# Design review: a minibinder for a Vulcanimicrobiota PD(D/E)XK endonuclease domain

The target was a PD(D/E)XK endonuclease domain-containing protein from a Vulcanimicrobiota bacterium.

Target sequence: MISLGVERNQTPETRAPKRNTKLKGDVSELRVAAALIETGYAVSKPFGENQRYDLVIDDGENLARVQVKTGRLRNGVVLFNCSSTHGHRGRPARPYRGEVEYIAVYCPDTGKVYFVPEAHFTNSYGSLRVLPTKNNVAKTVRWASAFELA

Starting minibinder: MSEEKLEKSIEILEEFGKENGYEVKVYKDEDNNEAYIKLFDKKDKKKASYAMLAFVGDGYFGEPEIHFRPSVSKEIRKKAREYLEKVKEIVKS

Structure prediction before any mutation:
């Protein structure tokens, strides 16, 4: 046999699942960690997989927890899942229980890392606008450029 | 938070930046009645990223915040926090 195990692959599955979730998450985490180190943070990763955050950063004064997400560019907007939203949205705000301080989003389509304070999320998906709307009128939205890590 | 209070808060942070050698870039988010304010160290010739990010508005926490890159000295952080207290007074008033 010239190769291991797959010469008669006759199944309808012609490719591995697109964008393997673990692989995609690992790549995003590495890209985010590298970017954070480049901006001067000390970066740590907790042992285990039960944490609700992926990284801990040290800004020289405080430790902060970071959740890493992979974003997708759709119709001029970077979208990411923020289903791990912490606490209630709106008013009165009560102290969040310390789940994470930041969401860091790597978007492969833009090649950028977006660094967002956790309090910014109000929906199951977060969105950051990259391009103007189709009617060419700038509307008030959260601009991705505001949150670029670099 | 009123639009007037938001504008006053932005002006306070712009003053901090001017007095301490930071270029200020303001990103308003009118849908959430808030602003994100990046401060870039004019003395940092590499200028790879902003030094400080301030957050003002009706966000989930309800209080203004300021976040520092590791390169920001303790002296500057103290001054920045003093200005942030002025912003908190405006928001609370």
């Amino acid at each position: 046999m010239i190769s291991l195990g797959v010469e008669r692959n006759q199944t309808p599955e012609t490719r591995a699942p697109k964008r393997n979730t673990k692989l995609k998450g690992d790549v995003s985490e590495l890209r985010v960690a590298a970017a954070l180190i480049e901006t001067g943070y000390a970066v740590s990763k907790p042992f285990g997989e039960n944490q609700r955050y992926d990284l801990v950063i040290d800004d020289g004064e405080n430790l902060a927890r970071v959740q890493v997400k992979t974003g997708r560019l759709r119709n001029g907007v970077v979208l990411f899942n923020c289903s791990s939203t912490h606490g209630h949205r709106g008013r009165p705000a009560r102290p969040y229980r310390g789940e994470v301080e930041y969401i860091a989003v790597y978007c492969p389509d833009t090649g950028k890392v977006y660094f967002v304070p956790e309090a910014h999320f109000t929906n199951s998906y977060g969105s950051l606008r990259v391009l103007p709307t189709k009617n060419n009128v700038a509307k008030t939205v959260r601009w991705a450029s505001a949150f670029e890590l670099a | 938070m009123s639009e007037e209070k938001l504008e006053k808060s932005i002006e306070i942070l712009e003053e901090f930046g001017k007095e301490n050698g930071y270029e200020v870039k303001v990103y308003k988010d009118e849908d959430n009645n808030e602003a994100y304010i990046k401060l870039f160290d004019k003395k940092d010739k590499k200028k790879a990223s902003y030094a400080m990010l301030a957050f003002v508005g009706d966000g989930y926490f309800g209080e203004p915040e300021i976040h520092f890159r590791p390169s920001v000295s303790k002296e500057i952080r103290k001054k920045a926090r003093e200005y942030l207290e002025k912003v908190k007074e405006i928001v609370k008033s």

All structures and binding outcomes described here were predicted by computation, and none was measured.

## 1. Binder position 67

Relative to the starting design, the first mutant, with leucine in place of His67, was predicted to bind worse. The histidine, on the binder's fourth strand, had hydrogen-bonded to target Tyr102. Leucine lay against target Tyr102 and Phe115 instead, and the pose shifted, adding a hydrogen bond from the binder's Phe68 backbone to target Tyr41. Nonpolar contact apparently did not make up for the lost side-chain bond.

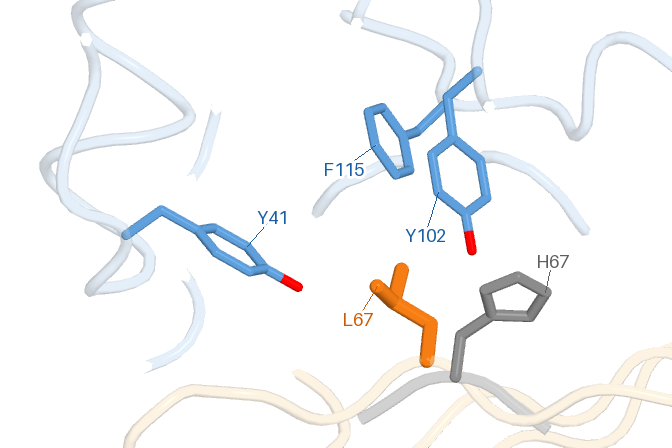
Leucine in place of binder His67, near target Tyr41, Tyr102 and Phe115, with the old side chain gray, the new one orange and target residues blue. These views use one predicted model apiece and draw its polar contacts as dashes; the description keeps to bonds found in a majority of the models.

## 2. Binder position 49

With lysine in place of Ser49, the binder performed worse in the prediction than the current lead, still the starting design. This loop serine had hydrogen-bonded to the backbone of target Leu149 and rested on target Ala150. Lysine kept only the Ala150 contact, suggesting that a short hydroxyl side chain suited the nearby backbone better than a long, flexible one.

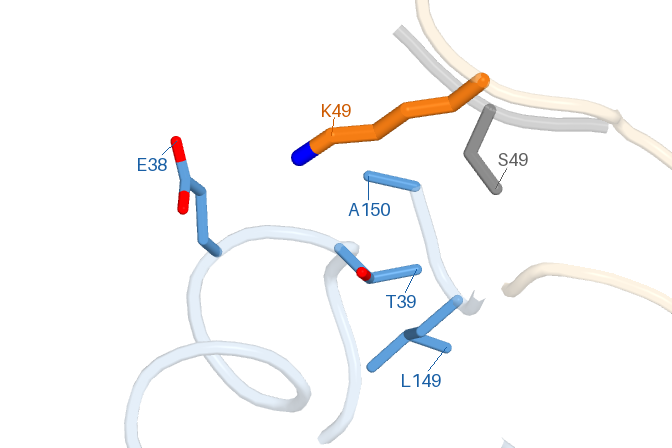
Lysine in place of binder Ser49, with target Glu38, Thr39, Leu149 and Ala150.

## 3. Binder positions 34, 50 and 70

This mutant combined proline in place of Glu34, leucine in place of Tyr50 and glutamate in place of Pro70; its predicted binding stood far below the current lead's. It could not be placed reliably on the target. Binder Glu34 had formed a salt bridge with target Arg142, Tyr50 had grazed target Glu148 and Leu149, and Pro70 had nestled against target Gly40, Tyr41 and Asp59. Proline could have disrupted the second strand, and glutamate could have repelled target Asp59, but neither cause was isolated.

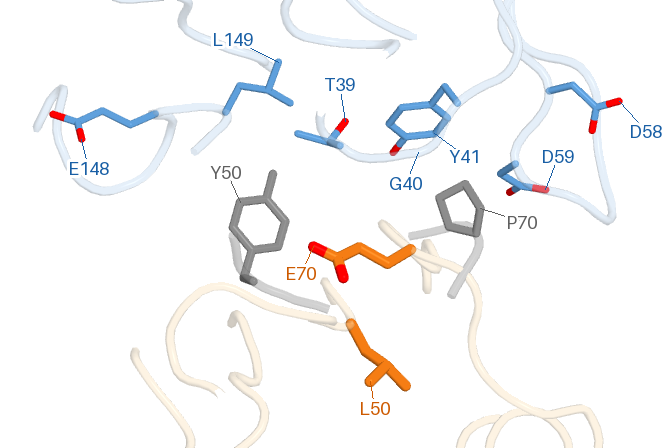
Glutamate in place of binder Pro70 and leucine in place of Tyr50, laid onto the earlier pose beside target Thr39, Gly40, Tyr41, Asp58, Asp59, Glu148 and Leu149.

## 4. Binder position 81

The predicted effect of methionine in place of Arg81, judged against the current lead, was a reduction in binding. From the binder's second helix, the arginine had formed a salt bridge with target Glu61. Uncharged methionine found no lasting partner. Binder Lys74 came to rest against that glutamate, but seemingly could not replace the charge pair.

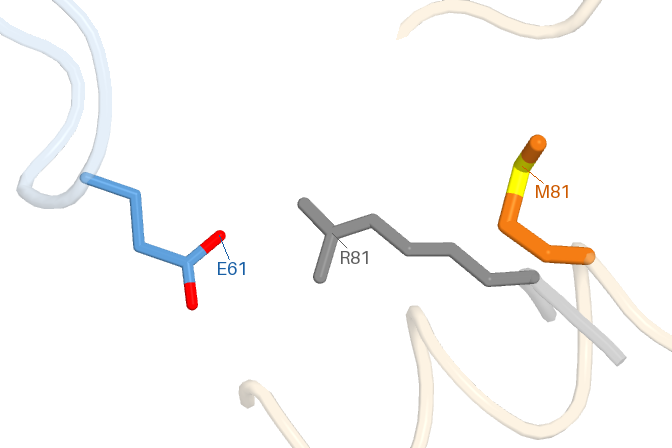
Methionine in place of binder Arg81, with target Glu61.

## 5. Binder positions 27, 30 and 68

With isoleucine in place of Tyr27, arginine in place of Glu30 and leucine in place of Phe68, the predicted interaction was about the same as the current lead's. Binder position 27, on the first strand, traded a glancing contact with target Ser145 for packing against Ala146, and binder Asp29 gained contact with target Trp143. Loop position 30 engaged the target with neither side chain, while position 68 still only brushed target Tyr41 and Asp59. The substitutions may have been individually mild or may have offset one another, and none was kept.

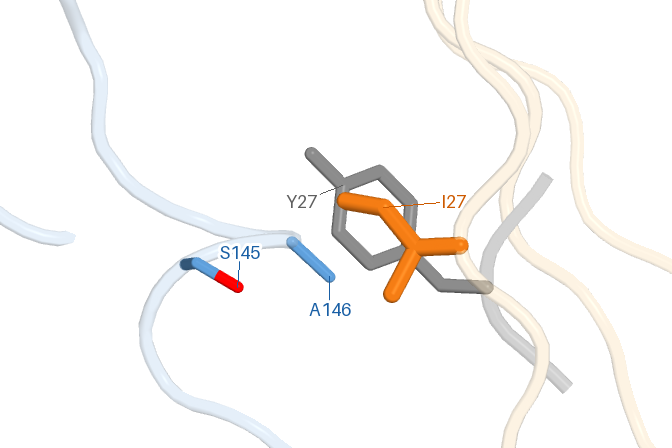
Isoleucine in place of binder Tyr27, with target Ser145 and Ala146.

## 6. Binder positions 32, 49 and 60

For serine in place of Asn32, aspartate in place of Ser49 and phenylalanine in place of Tyr60, predicted binding was lower than for the current lead. Among these binder loop positions, 32 made no consistent contact either way, and 60 merely moved its light touch from target His120 to Ala119. Asp49 only skimmed target Thr39 and Glu148, and the hydrogen bonds from binder positions 49 and 69 to the target's Leu149 backbone both disappeared. Those losses offered a plausible explanation, though no single substitution could be blamed.

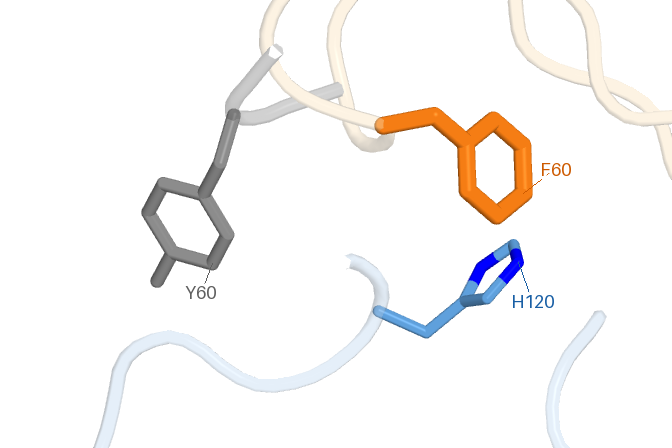
Phenylalanine in place of binder Tyr60, with target His120 and the old binder laid onto the new pose.

## 7. Binder position 77

Relative to the current lead, asparagine in place of Arg77 was predicted to bind far worse. This arginine on the second helix had formed salt bridges with target Asp59 and Glu61, hydrogen-bonded to the Asp59 backbone and lain along Glu61. The mutant had no trustworthy pose, probably because a short, neutral amide lacked both the reach and the charge for that acidic loop.

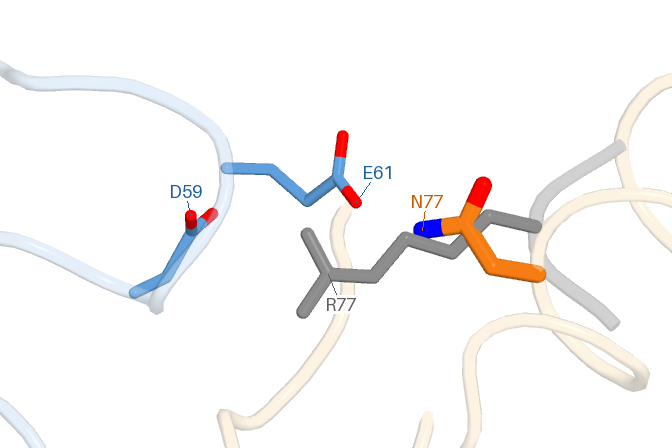
Asparagine in place of binder Arg77, with target Asp59 and Glu61.

## 8. Binder position 53

The mutant with histidine in place of Leu53 performed better against the target in the prediction and became the current lead. Leucine, on the third strand, had made no stable target contact, whereas the histidine ring met target Phe115. The binder's Gly59 backbone gained a hydrogen bond to target Arg142, and binder Phe61 gained contact with target Arg97 and a backbone-to-backbone bond with Ala119. Binder Lys38 lost its hold on target Ser145 and Ala146. A flat ring may have fitted this aromatic surface better, although the rearrangement could also have contributed.

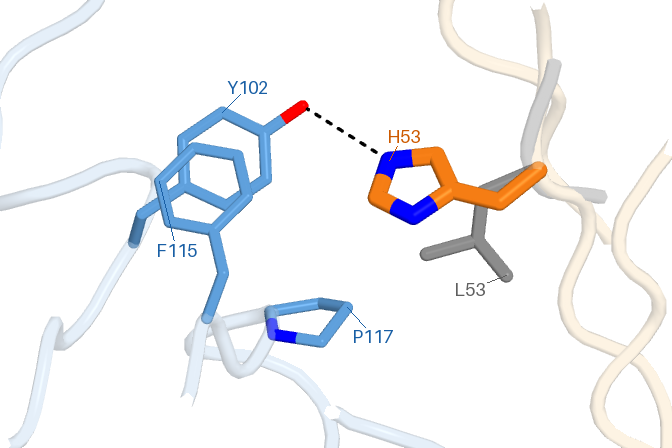
Histidine in place of binder Leu53, with target Tyr102, Phe115 and Pro117.

## 9. Binder position 27

With alanine in place of Tyr27, predicted binding fell short of the current lead, which now carried His53. The tyrosine had by then settled against target Ala146, which alanine hardly reached. Binder Gly59, Tyr60 and Phe61 also lost contacts with target Arg142 and Ala119. Together with the isoleucine tolerated in mutant 5, this suggested a need for bulk more than for tyrosine itself.

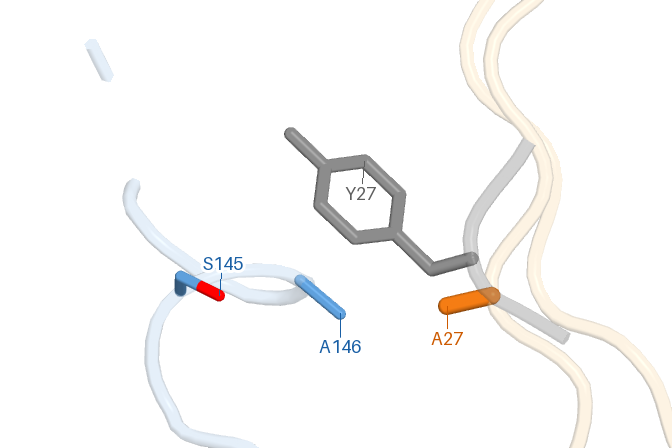
Alanine in place of binder Tyr27, with target Ser145 and Ala146.

## 10. Binder positions 59, 61 and 68

The combined effect of aspartate in place of Gly59, tryptophan in place of Phe61 and lysine in place of Phe68 was a large predicted reduction in binding from the current lead. No dependable pose emerged. The binder's Gly59 and Phe61 had made backbone bonds to target Arg142 and Ala119, respectively, with Phe61 also touching target Arg97; Phe68 had been marginal to the interface. Losing glycine's flexibility, crowding the loop or putting a charge on the fourth strand could each have been responsible.

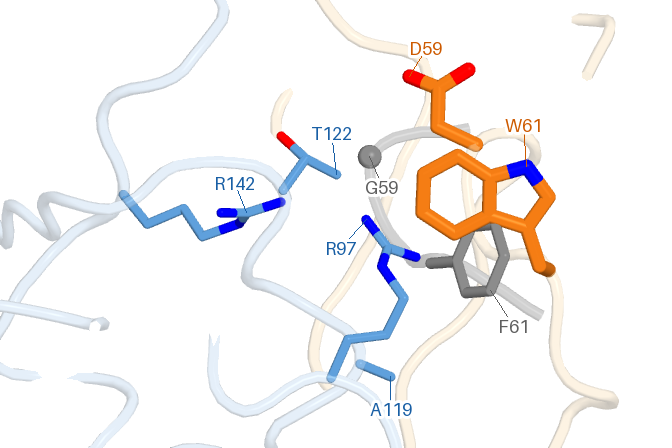
Tryptophan in place of binder Phe61 and aspartate in place of Gly59, laid onto the earlier pose beside target Arg97, Ala119, Thr122 and Arg142.

## 11. Binder position 69

With leucine in place of Arg69, the predicted interaction suffered badly compared with the current lead. Leucine preserved this loop residue's packing against target Thr39 and Tyr41 but could not hydrogen-bond to the target's Leu149 backbone. Binder Ser49 also lost contact with target Ala150, while binder Asp31 picked up target Lys139. Arginine's polar tip therefore seemed important for securing the target's C-terminal end.

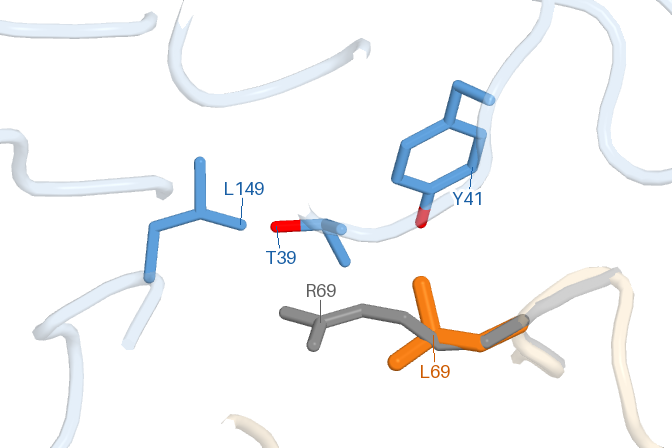
Leucine in place of binder Arg69, with target Thr39, Tyr41 and Leu149.

## 12. Binder position 68

For methionine in place of Phe68, predicted binding was far lower than for the current lead. Phenylalanine had only grazed target Tyr41 and Asp59, and methionine still grazed the latter. Binder His53 gained contact with target Tyr102, and binder Gly59 lost its backbone bond to target Arg142. These small changes did not explain so large a drop, particularly since leucine had been tolerated here as part of mutant 5.

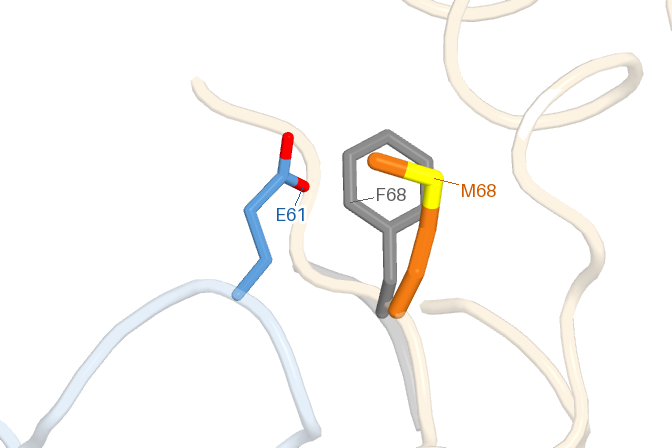
Methionine in place of binder Phe68, with target Glu61.

## 13. Binder position 48

Relative to the current lead, lysine in place of Ala48 was predicted to bind better, and it was carried forward with His53. Both side chains at this loop position scarcely touched target Ala150. Elsewhere, binder Tyr27 and Lys38 engaged target Ser145 and binder Tyr60 met target Thr122, while the Gly59 and Phe61 contacts gained in mutant 8 vanished. No direct contact accounted for the gain, which may have been indirect.

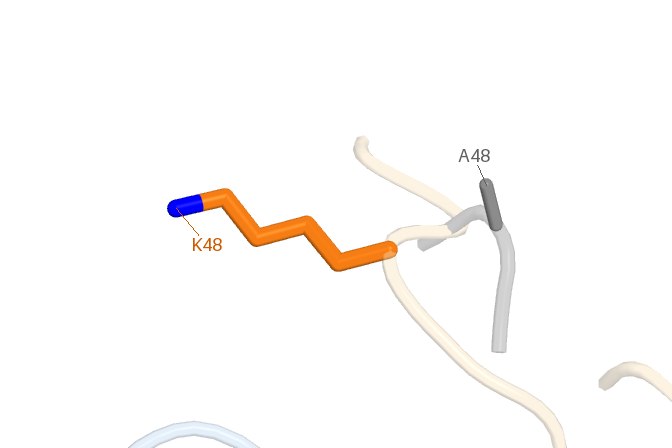
Lysine in place of binder Ala48, with no target residue close enough to be drawn.

## 14. Binder position 77

The mutant with lysine in place of Arg77 performed worse in the prediction than the current lead. Lysine kept the salt bridge to target Glu61 but lost both the salt bridge and the backbone bond to target Asp59. Binder Gly59 regained its bond to target Arg142, while binder Tyr60 and His67 lost contact with target Thr122 and Pro117, respectively. The milder penalty than with asparagine suggested that charge helped, but that spanning both acids took arginine's broad guanidinium group.

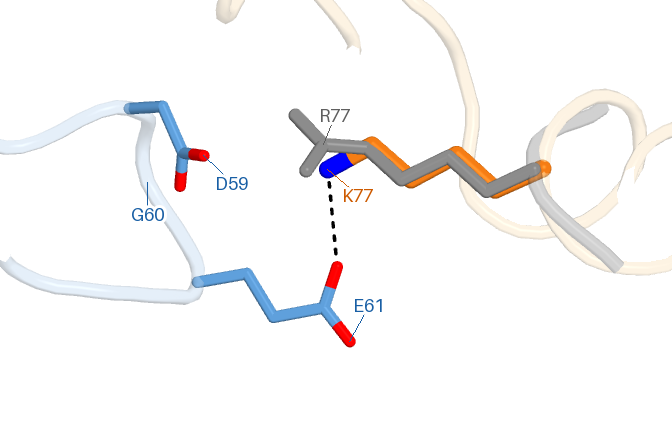
Lysine in place of binder Arg77, with target Asp59, Gly60 and Glu61.

## 15. Binder position 36

Phenylalanine in place of Tyr36 left the binder far behind the current lead in predicted binding. On the second strand, tyrosine had hydrogen-bonded to target Arg142 and packed against Ala146 and Phe147. Without the hydroxyl, that bond was gone and the ring lay against target Pro117, His120 and Phe147. Binder Asp29 formed a salt bridge with target Arg142, and binder His67 lost contact with target Pro117. The hydroxyl appeared to matter with this set of neighbors.

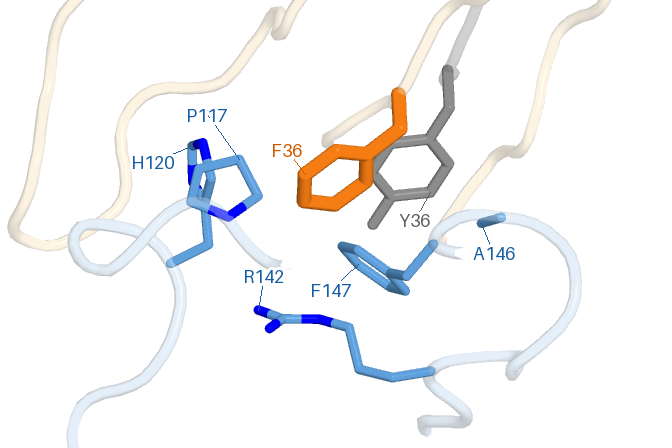
Phenylalanine in place of binder Tyr36, with target Pro117, His120, Arg142, Ala146 and Phe147.

## 16. Binder position 49

The predicted effect of phenylalanine in place of Ser49, judged against the current lead, was weaker binding. The ring covered target Glu38, Thr39 and Ala150, and binder Lys48 gained a salt bridge with target Glu38, although binder His67 lost contact with target Pro117. As with lysine and aspartate here, the hydrogen bond to the target's Leu149 backbone was missing, and it seemed worth more than the added surface.

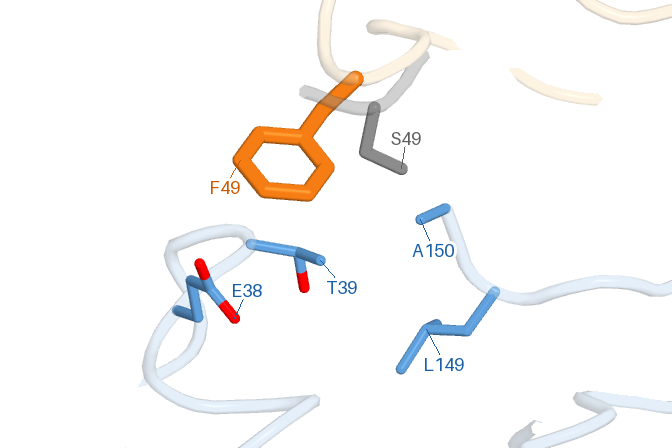
Phenylalanine in place of binder Ser49, with target Glu38, Thr39, Leu149 and Ala150.

## 17. Binder positions 29, 36 and 55

With glutamate in place of Asp29, phenylalanine in place of Tyr36 and tyrosine in place of Phe55, the predicted interaction benefited, and this mutant became the current lead. On the first strand, Asp29 had only skirted target Val141, Arg142 and Trp143. The longer glutamate formed a salt bridge with target Arg129, leaned on Arg142 and hydrogen-bonded to the Trp143 backbone.

Binder Phe36 again lacked the bond to target Arg142 and lay against His120 and Phe147. On the third strand, Tyr55 kept contact with target His120 but gave up Pro117, which binder His53 now touched. The binder's Phe61 backbone gained a bond to target His120, while binder Lys38 lost a bond to the target's Ala146 backbone and binder Tyr60 left target Thr122. Because Phe36 alone had fared so poorly, its companions presumably compensated, though their shares were not separated.

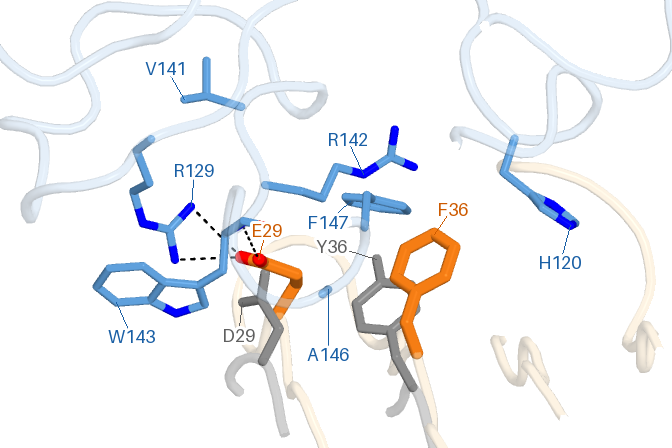
Phenylalanine in place of binder Tyr36 and glutamate in place of Asp29, with target His120, Arg129, Val141, Arg142, Trp143, Ala146 and Phe147.

## The resulting design

Mutant 17 was the best overall, carrying Glu29, Phe36, Lys48, His53 and Tyr55. It was predicted to bind far better than the starting design, and its interface was modelled with confidence.

Final sequence: MSEEKLEKSIEILEEFGKENGYEVKVYKEEDNNEAFIKLFDKKDKKKKSYAMHAYVGDGYFGEPEIHFRPSVSKEIRKKAREYLEKVKEIVKS

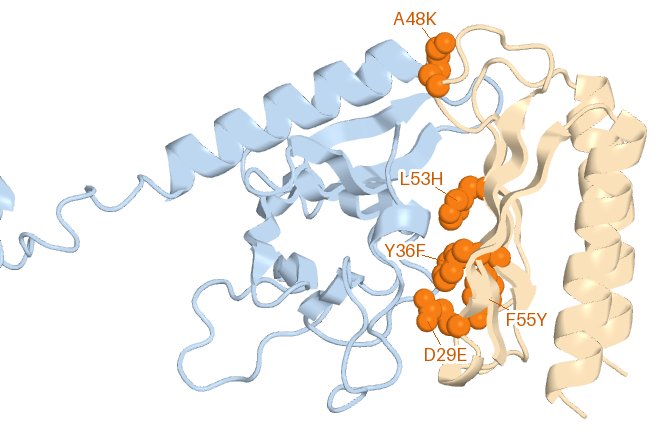
The whole final complex, with the target pale blue, the binder pale orange and side chains that differ from the start shown as orange spheres.

## What this target wanted from a binder

The predictions favored keeping the binder's polar anchors: Arg77 and Arg81 facing the target's acidic Asp59 and Glu61, Ser49 and Arg69 bonding to the target's Leu149 backbone, and His67 bonding to target Tyr102. Every replacement tried at these positions lowered predicted binding, even when it preserved charge or added packing.

They also favored a bulky side chain at binder position 27 against target Ala146, histidine at 53 near target Pro117 and Phe147, and lysine at 48, for reasons that remained unclear. Glutamate at 29, reaching target Arg129, and aromatic rings at 36 and 55, against target His120, were supported as a set. Binder Glu34, paired with target Arg142, and Pro70, beside target Tyr41, remained in the final interface but were never tested singly.

The predictions argued against trading the anchoring hydrogen bonds or salt bridges for hydrophobic contact, shrinking binder position 27 to alanine, or removing the Tyr36 hydroxyl on its own. Methionine at binder position 68 was also strongly disfavored, a reminder that a residue with little target contact was not necessarily safe to change.